# Designing a minibinder against a bacterial hydrolase

Our target was 2-amino-thiazoline-4-carboxylic acid hydrolase from Alphaproteobacteria.

Target sequence: MADLPNIARRRLQGEVIKPIYEELVAEIGPARARALLGRAITRSAEAEARRAAAAEPDGETSMERFTALFNATYRDRGLESGLEAEVLSAGPDHLDFDVTRCRFVEVYRELGLGEIADVLSCNRDGTFASAYDPRITLERAQTIAEGADRCTFRYRFKPCGGGV

Starting binder: GKVLEEYEVKGINVKLEYDEKKDVYYILAFSPKKYKFDVKYELLDVAKKAGLPIAGLSYTTEGRLVLKVARKDKEKAEKVVKELVENIKELN

Predicted starting complex, target first:
């Protein structure tokens, strides 16, 4: 139980969220339902990010530690991680990768939740990064959830003292 | 860009601008963190109902929500801005 694959975890979550979303749409309409779920899910992502940051040695975060977390969460976990990714460049001030296949979007589409895949997943990514380390930001020009052939992740690290 | 309409409600700024060089309109919205998703999904919903294409949605480097609008869709953009502002008044 404690080591559920990411895909299985997302499917179980999606199965519960689907009827909740449908009830919300009926009561408050699609725009407000998406906003409500978006806030709740990004708060969850913030909490996860803060736990991940606190778990770092001496509570210290960096771009390189963020990259290690990405590798441990997705690239090192095999087929059930949820993402197939191609790292383009990585260093102390950036991480550039493309997602060429997103199993999470595939699961949401199977559940009939494709139209809110961004609410359930994509909206989390930038929030997670900044909650983990406020010097990290995400730019992402395109996503598979929105119909592109890949998601283009561009993380940047802006050292303290240089950001003013 | 020439500002054609501008509204401020609940700390949310909504504008309709015209870019003479590109001959396009922009709907721009900037909101407190509290309302970020409310404004985004309300704009998308209102735009879809008005038949305004949403493919031009993006963010500026300052985090402002931007919907690029073709010249031919000016009247739809005006309707969308007004309806968005009215719906924002109903936020908690």
């Amino acid at each position: 139980m404690a080591d559920l694959p990411n895909i299985a975890r997302r499917r179980l979550q999606g199965e519960v969220i689907k009827p909740i979303y449908e009830e919300l749409v009926a009561e408050i309409g699609p725009a407000r339902a998406r906003a409500l779920l978006g806030r709740a899910i990004t708060r969850s992502a913030e909490a996860e990010a803060r736990r991940a940051a606190a778990a770092e040695p001496d509570g210290e975060t960096s771009m390189e530690r963020f990259t290690a977390l990405f590798n441990a969460t997705y690239r090192d976990r095999g087929l059930e991680s949820g993402l197939e990714a191609e790292v383009l460049s990585a260093g102390p001030d950036h991480l550039d990768f493309d997602v060429t296949r997103c199993r999470f979007v595939e699961v949401y589409r199977e559940l009939g939740l494709g139209e809110i895949a961004d609410v359930l997943s994509c909206n989390r990514d930038g929030t997670f990064a900044s909650a983990y380390d406020p010097r990290i930001t995400l730019e992402r020009a395109q996503t598979i959830a929105e119909g592109a052939d890949r998601c283009t992740f561009r993380y940047r690290f802006k050292p303290c003292g240089g950001g003013v | 860009g020439k500002v054609l309409e501008e509204y401020e409600v609940k700390g949310i700024n909504v504008k309709l601008e015209y870019d003479e060089k590109k001959d396009v309109y922009y709907i721009l919205a900037f909101s407190p963190k509290k309302y970020k998703f409310d404004v985004k999904y309300e704009l998308l919903d209102v735009a879809k109902k008005a038949g305004l294409p949403i493919a031009g949605l993006s963010y500026t480097t300052e985090g402002r929500l931007v919907l690029k609008v073709a010249r031919k869709d000016k009247e739809k953009a005006e309707k969308v801005v007004k309806e968005l502002v009215e719906n924002i008044k109903e936020l908690n």

All structures and binding outcomes here were computed, and only experiments could confirm them.

## 1. F37E and G51R

We began with F37E and G51R. On the binder's first helix, Phe37 lay against the target's Ala35, Gly38, Arg39, Thr42 and Asn123; Gly51 had no lasting contact.

The variant ranked far lower in the prediction, so the starting design remained our template, the best so far. No reliable complex emerged, plausibly because a charged glutamate suited this patch poorly.

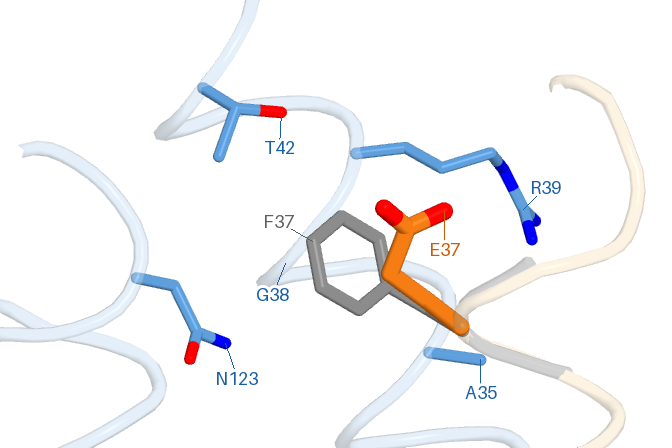
F37E overlaid on the template's pose, with the old side chain gray, the new one orange, and target Ala35, Gly38, Arg39, Thr42 and Asn123 blue. These views use one predicted model apiece and draw its polar contacts as dashes; only those that persist from model to model count as bonds in the text.

## 2. D38H and N92F

Next came D38H and N92F. Asp38 touched target Ala35 and formed a salt bridge with Arg39, while Asn92 grazed target Arg32.

Computed binding went down sharply, and the binder's placement became uncertain. Removing a negative charge beside an arginine probably contributed.

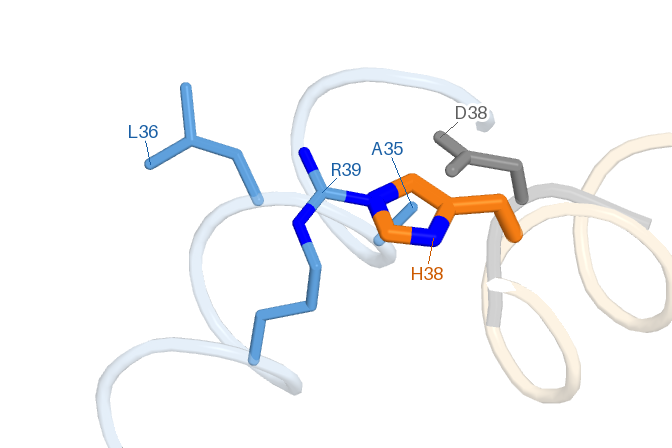
D38H overlaid on the template's pose, with target Ala35, Leu36 and Arg39.

## 3. F37E and K40D

This step combined F37E with K40D. Phe37 covered the patch around target Gly38, and Lys40 paired with target Asp118.

The result was expected to be a much weaker binder, with no dependable pose. Besides losing the ring, it may have suffered repulsion between the new aspartate and target Asp118.

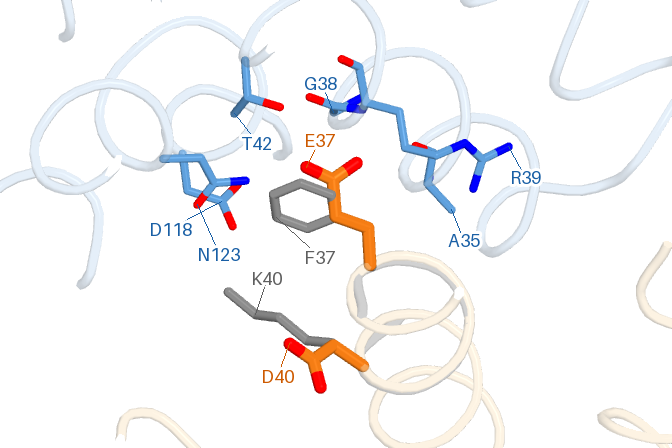
F37E and K40D overlaid on the template's pose, with target residues including Gly38 and Asp118.

## 4. F37W and E42D

What about F37W with E42D? The first enlarged the ring over target Gly38; the second shortened a glutamate resting on target Ala31.

The prediction came out about level, and the template stayed. Trp37 kept the same partners, suggesting room for a larger ring. Binder Asp42 and Asp38 both gained salt bridges to target Arg32, without a net benefit.

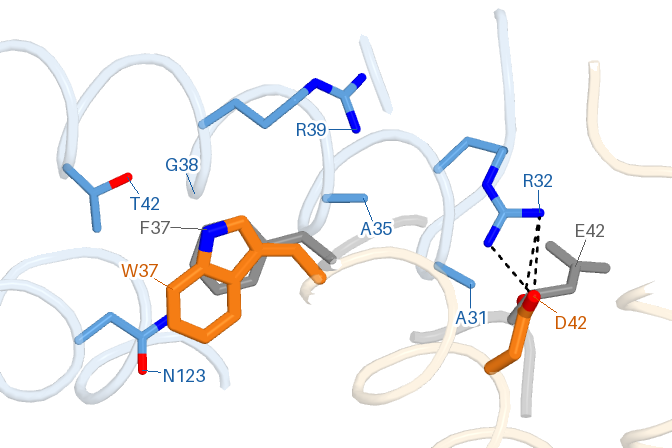
F37W and E42D, with target residues including Ala31, Arg32 and Gly38.

## 5. E42D, L44K and I54Y

E42D returned alongside L44K and I54Y. Of the old residues, only Glu42 consistently touched the target, at Ala31.

This design came out ahead in the prediction and became the template. Asp42 and Asp38 again paired with target Arg32, while Lys44 bridged target Asp118 and Glu146. Binder Lys48 no longer sat near the like-charged target Arg34, and Tyr54 found no regular partner. Placing lysine between two acids seemed the likeliest gain, though no variant isolated it.

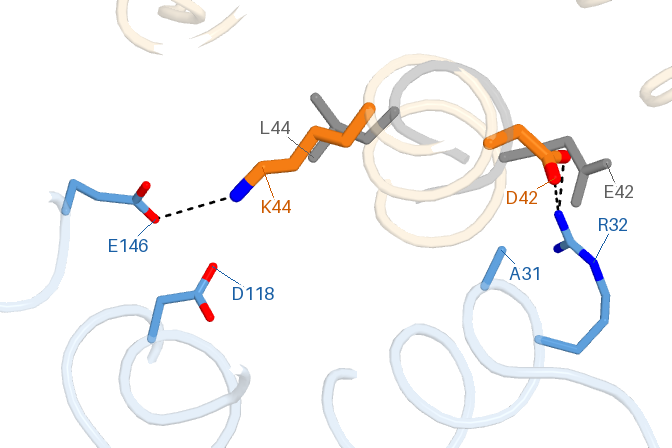
E42D and L44K, with target Ala31, Arg32, Asp118 and Glu146.

## 6. K36E and K48E

K36E and K48E reversed the charges of two helix lysines, neither in steady contact with the target.

Computed binding went up, and we carried both forward. Neither glutamate engaged the target directly. Elsewhere, binder Tyr59 settled against target Gly126 and Leu138 and made a backbone hydrogen bond with Arg140, while binder Asp38 left target Ala35. Less positive charge facing the target's arginines may have helped.

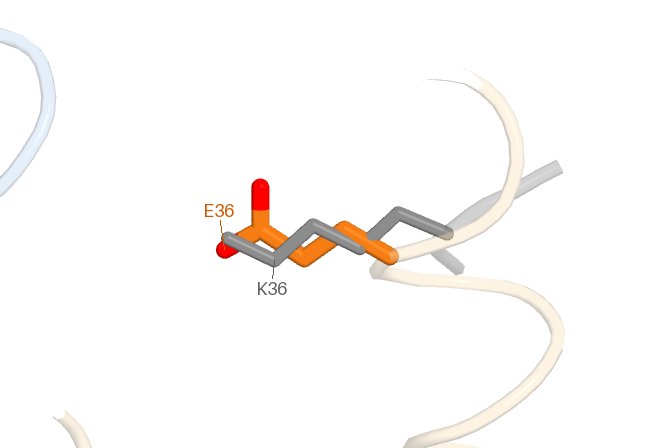
K36E, with no target residue close enough to draw.

## 7. F30L and D45G

Then came F30L in a strand and D45G in the helix. Neither old residue held a consistent target contact in this template.

The pair scored above the template in the prediction and was kept. The new residues also lacked partners, but binder Lys44 now nestled against target Glu146. That small change did not clearly explain the gain.

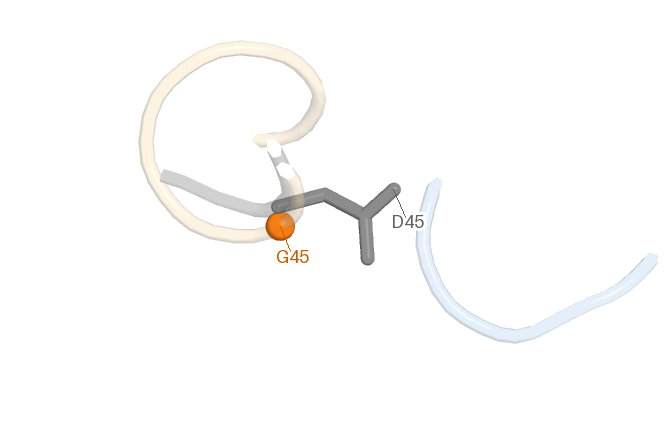
D45G, with no target residue within drawing range.

## 8. F37Y and Y59R

F37Y added a hydroxyl to the ring over target Gly38. Y59R replaced the tyrosine that met target Gly126, Leu138 and Arg140.

The variant fell far behind in the prediction. Tyr37 missed target Thr42, Arg59 held no contact, and binder Lys44, Ala55 and Ser58 lost packing against target Glu146, Gly147 and Ala141, respectively. Losing Tyr59 may have loosened that side of the interface, although the hydroxyl could also have hurt.

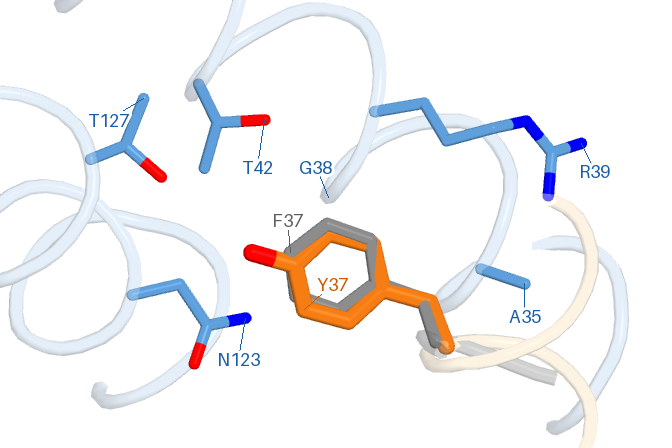
F37Y, with target residues including Gly38, Thr42 and Thr127.

## 9. K33Y, Y41K and L57H

Here we had K33Y, Y41K and L57H. Tyr41 lay against target Ala31, Arg34, Asp118 and Val119, hydrogen-bonding to Asp118 and Asn123. Binder Lys33 had no regular partner, and Leu57 skimmed target Arg140, Ala141, Gln142 and Glu146.

Computed binding dropped steeply, leaving no trustworthy pose. Lysine probably could not replace tyrosine's combination of a broad ring and a hydroxyl.

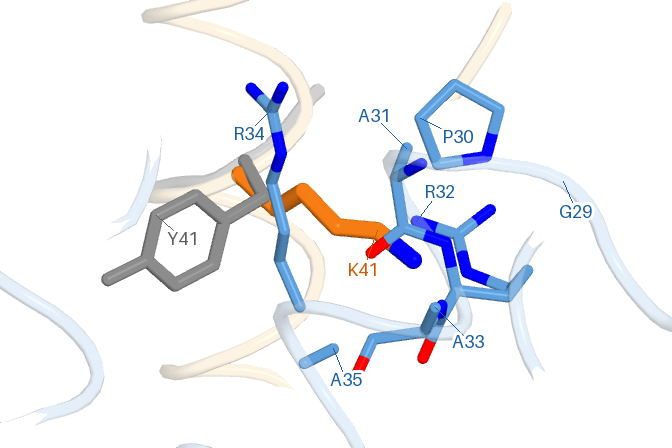
Y41K overlaid on the template's pose, with target Gly29 through Ala35.

## 10. D38Y, K44Y and Y54N

The next mutations were D38Y, K44Y and Y54N. Asp38 paired with target Arg32 and Arg39, and Lys44 with target Asp118 and Glu146; Tyr54 brushed that same glutamate.

This design ranked far lower in the prediction and could not be placed reliably. Neutral tyrosines cannot form salt bridges, which offered a likely explanation.

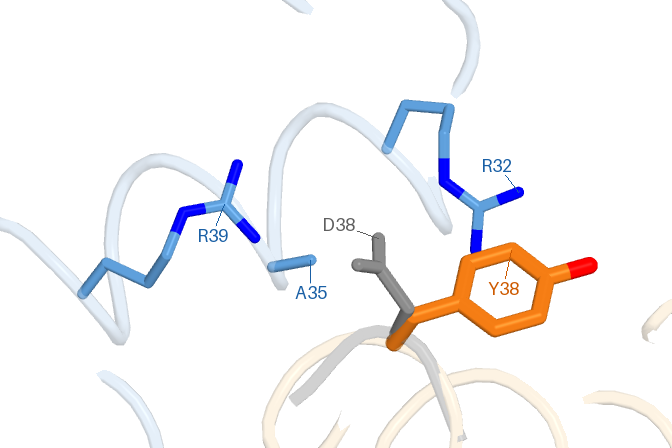
D38Y overlaid on the template's pose, with target Arg32, Ala35 and Arg39.

## 11. F37L, D42E and A55L

F37L, D42E and A55L changed residues that touched the target's Gly38 patch, Arg32 and Gly147, respectively.

A much weaker binder was expected. Leu37 failed to reach target Thr42 and Asn123, Glu42 returned to target Ala31, and Leu55 held no contact. The salt bridges to target Arg32 vanished, as did some packing by binder Lys44 and Tyr59. Any of these losses could have mattered.

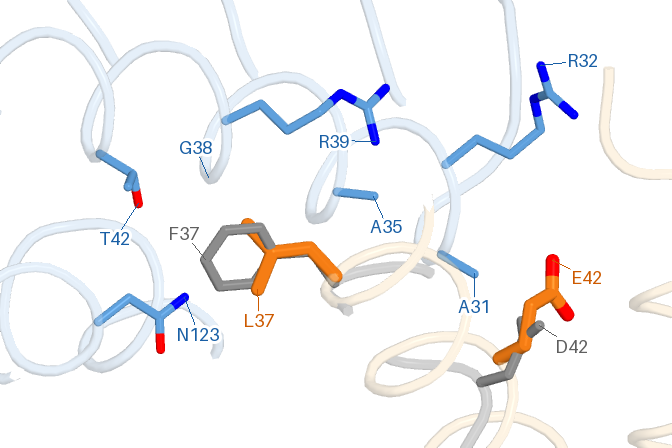
F37L and D42E, with target residues including Ala31, Arg32, Thr42 and Asn123.

## 12. Y18F and V46A

Y18F removed a hydroxyl from a strand, and V46A trimmed a helix side chain. Neither old residue steadily touched the target.

In the prediction, the pair scored far below the template. The new residues gained no partners, while binder Lys40 lost a salt bridge to target Glu146, and binder Lys44 and Ala55 lost packing on that target loop. A shift within the binder was one possible cause.

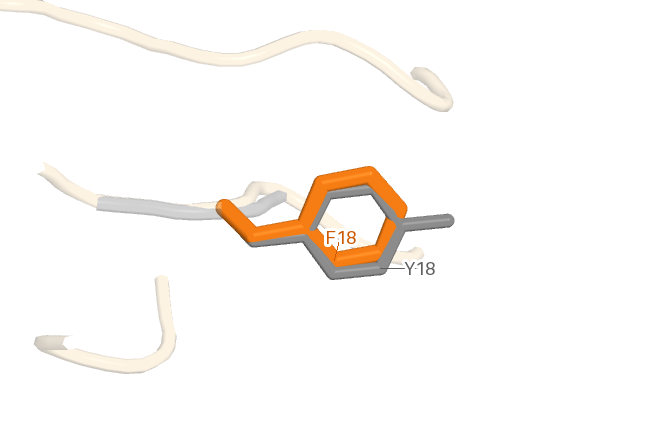
Y18F, with the old binder overlaid on the new pose and no target residue near enough to show.

## 13. E8N and L28I

E8N and L28I altered two strand positions without lasting target contacts.

Computed binding was essentially unchanged, so neither was kept. The replacements likewise stayed clear of the target.

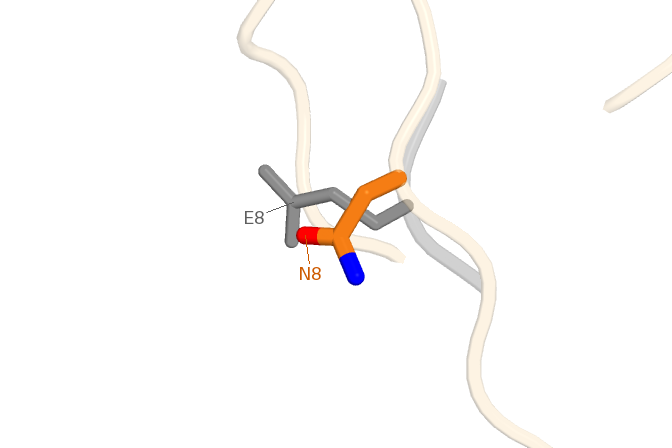
E8N, with no target residue close enough to show.

## 14. F37E, Y54I and L57R

F37E appeared again, with Y54I and L57R. Phe37 covered its usual patch, whereas Tyr54 and Leu57 only brushed the target around Glu146.

The design came out far behind in the prediction, with no convincing pose. Every variant containing Glu37 had now done so, implicating that mutation without isolating it.

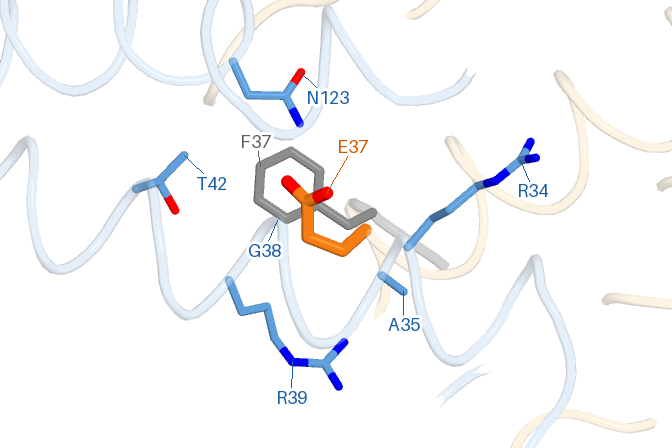
F37E overlaid on the template's pose, with target residues including Arg34, Gly38 and Asn123.

## 15. Y18F, L28I and V46A

This step brought together Y18F, L28I and V46A, all at positions lacking steady target contact.

The combination ranked higher in the prediction and became the template. None of the new residues engaged the target, but binder Glu48 gained a salt bridge to target Arg34. Only L28I distinguished this variant from step 12, yet it had brought no gain beside E8N. The mutations apparently depended on one another, perhaps through internal packing.

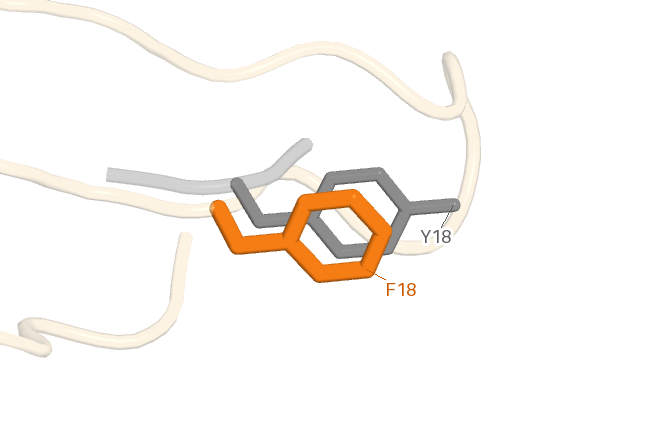
Y18F, with no target residue near enough to draw.

## What this target wanted from a binder

The best design came from step 15 and ranked far higher than the start in predicted binding. It carried Y18F, L28I, F30L, K36E, E42D, L44K, D45G, V46A, K48E and I54Y.

Final binder: GKVLEEYEVKGINVKLEFDEKKDVYYIIALSPKKYEFDVKYDLKGAAEKAGLPYAGLSYTTEGRLVLKVARKDKEKAEKVVKELVENIKELN

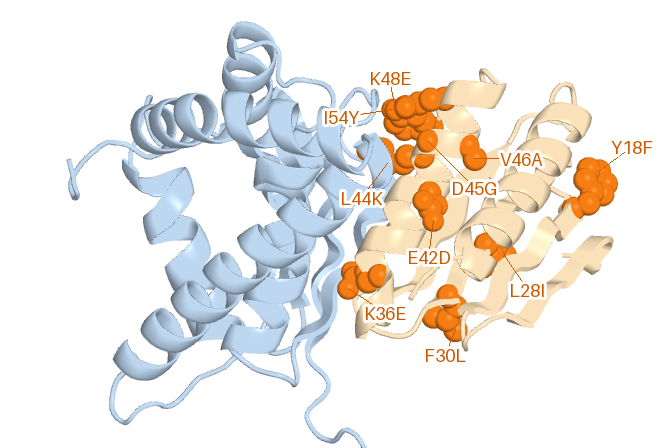
The final complex, with the target pale blue, the binder pale orange and side chains that differ from the start as orange spheres.

So what did the predictions favor? At the centre was a binder helix with two aromatic residues: phenylalanine at 37, where tryptophan also seemed tolerated, and tyrosine at 41 for packing and hydrogen bonds.

Complementary charges surrounded them. Binder Asp38, Asp42 and Glu48 met the target's cluster of Arg32, Arg34 and Arg39, while binder Lys40 and Lys44 met target Asp118 and Glu146. Beyond the helix, binder Ala55, Tyr59 and Thr61 added packing and made backbone hydrogen bonds to target Glu146, Arg140 and Leu138, respectively.

The predictions disfavored designs with glutamate, leucine or tyrosine at 37, lysine at 41, leucine at 55, arginine at 59, or broken charge pairs at 38, 40 and 44. Because mutations always came in groups, each warning remained an inference, and even positions away from the target had to be judged in combination.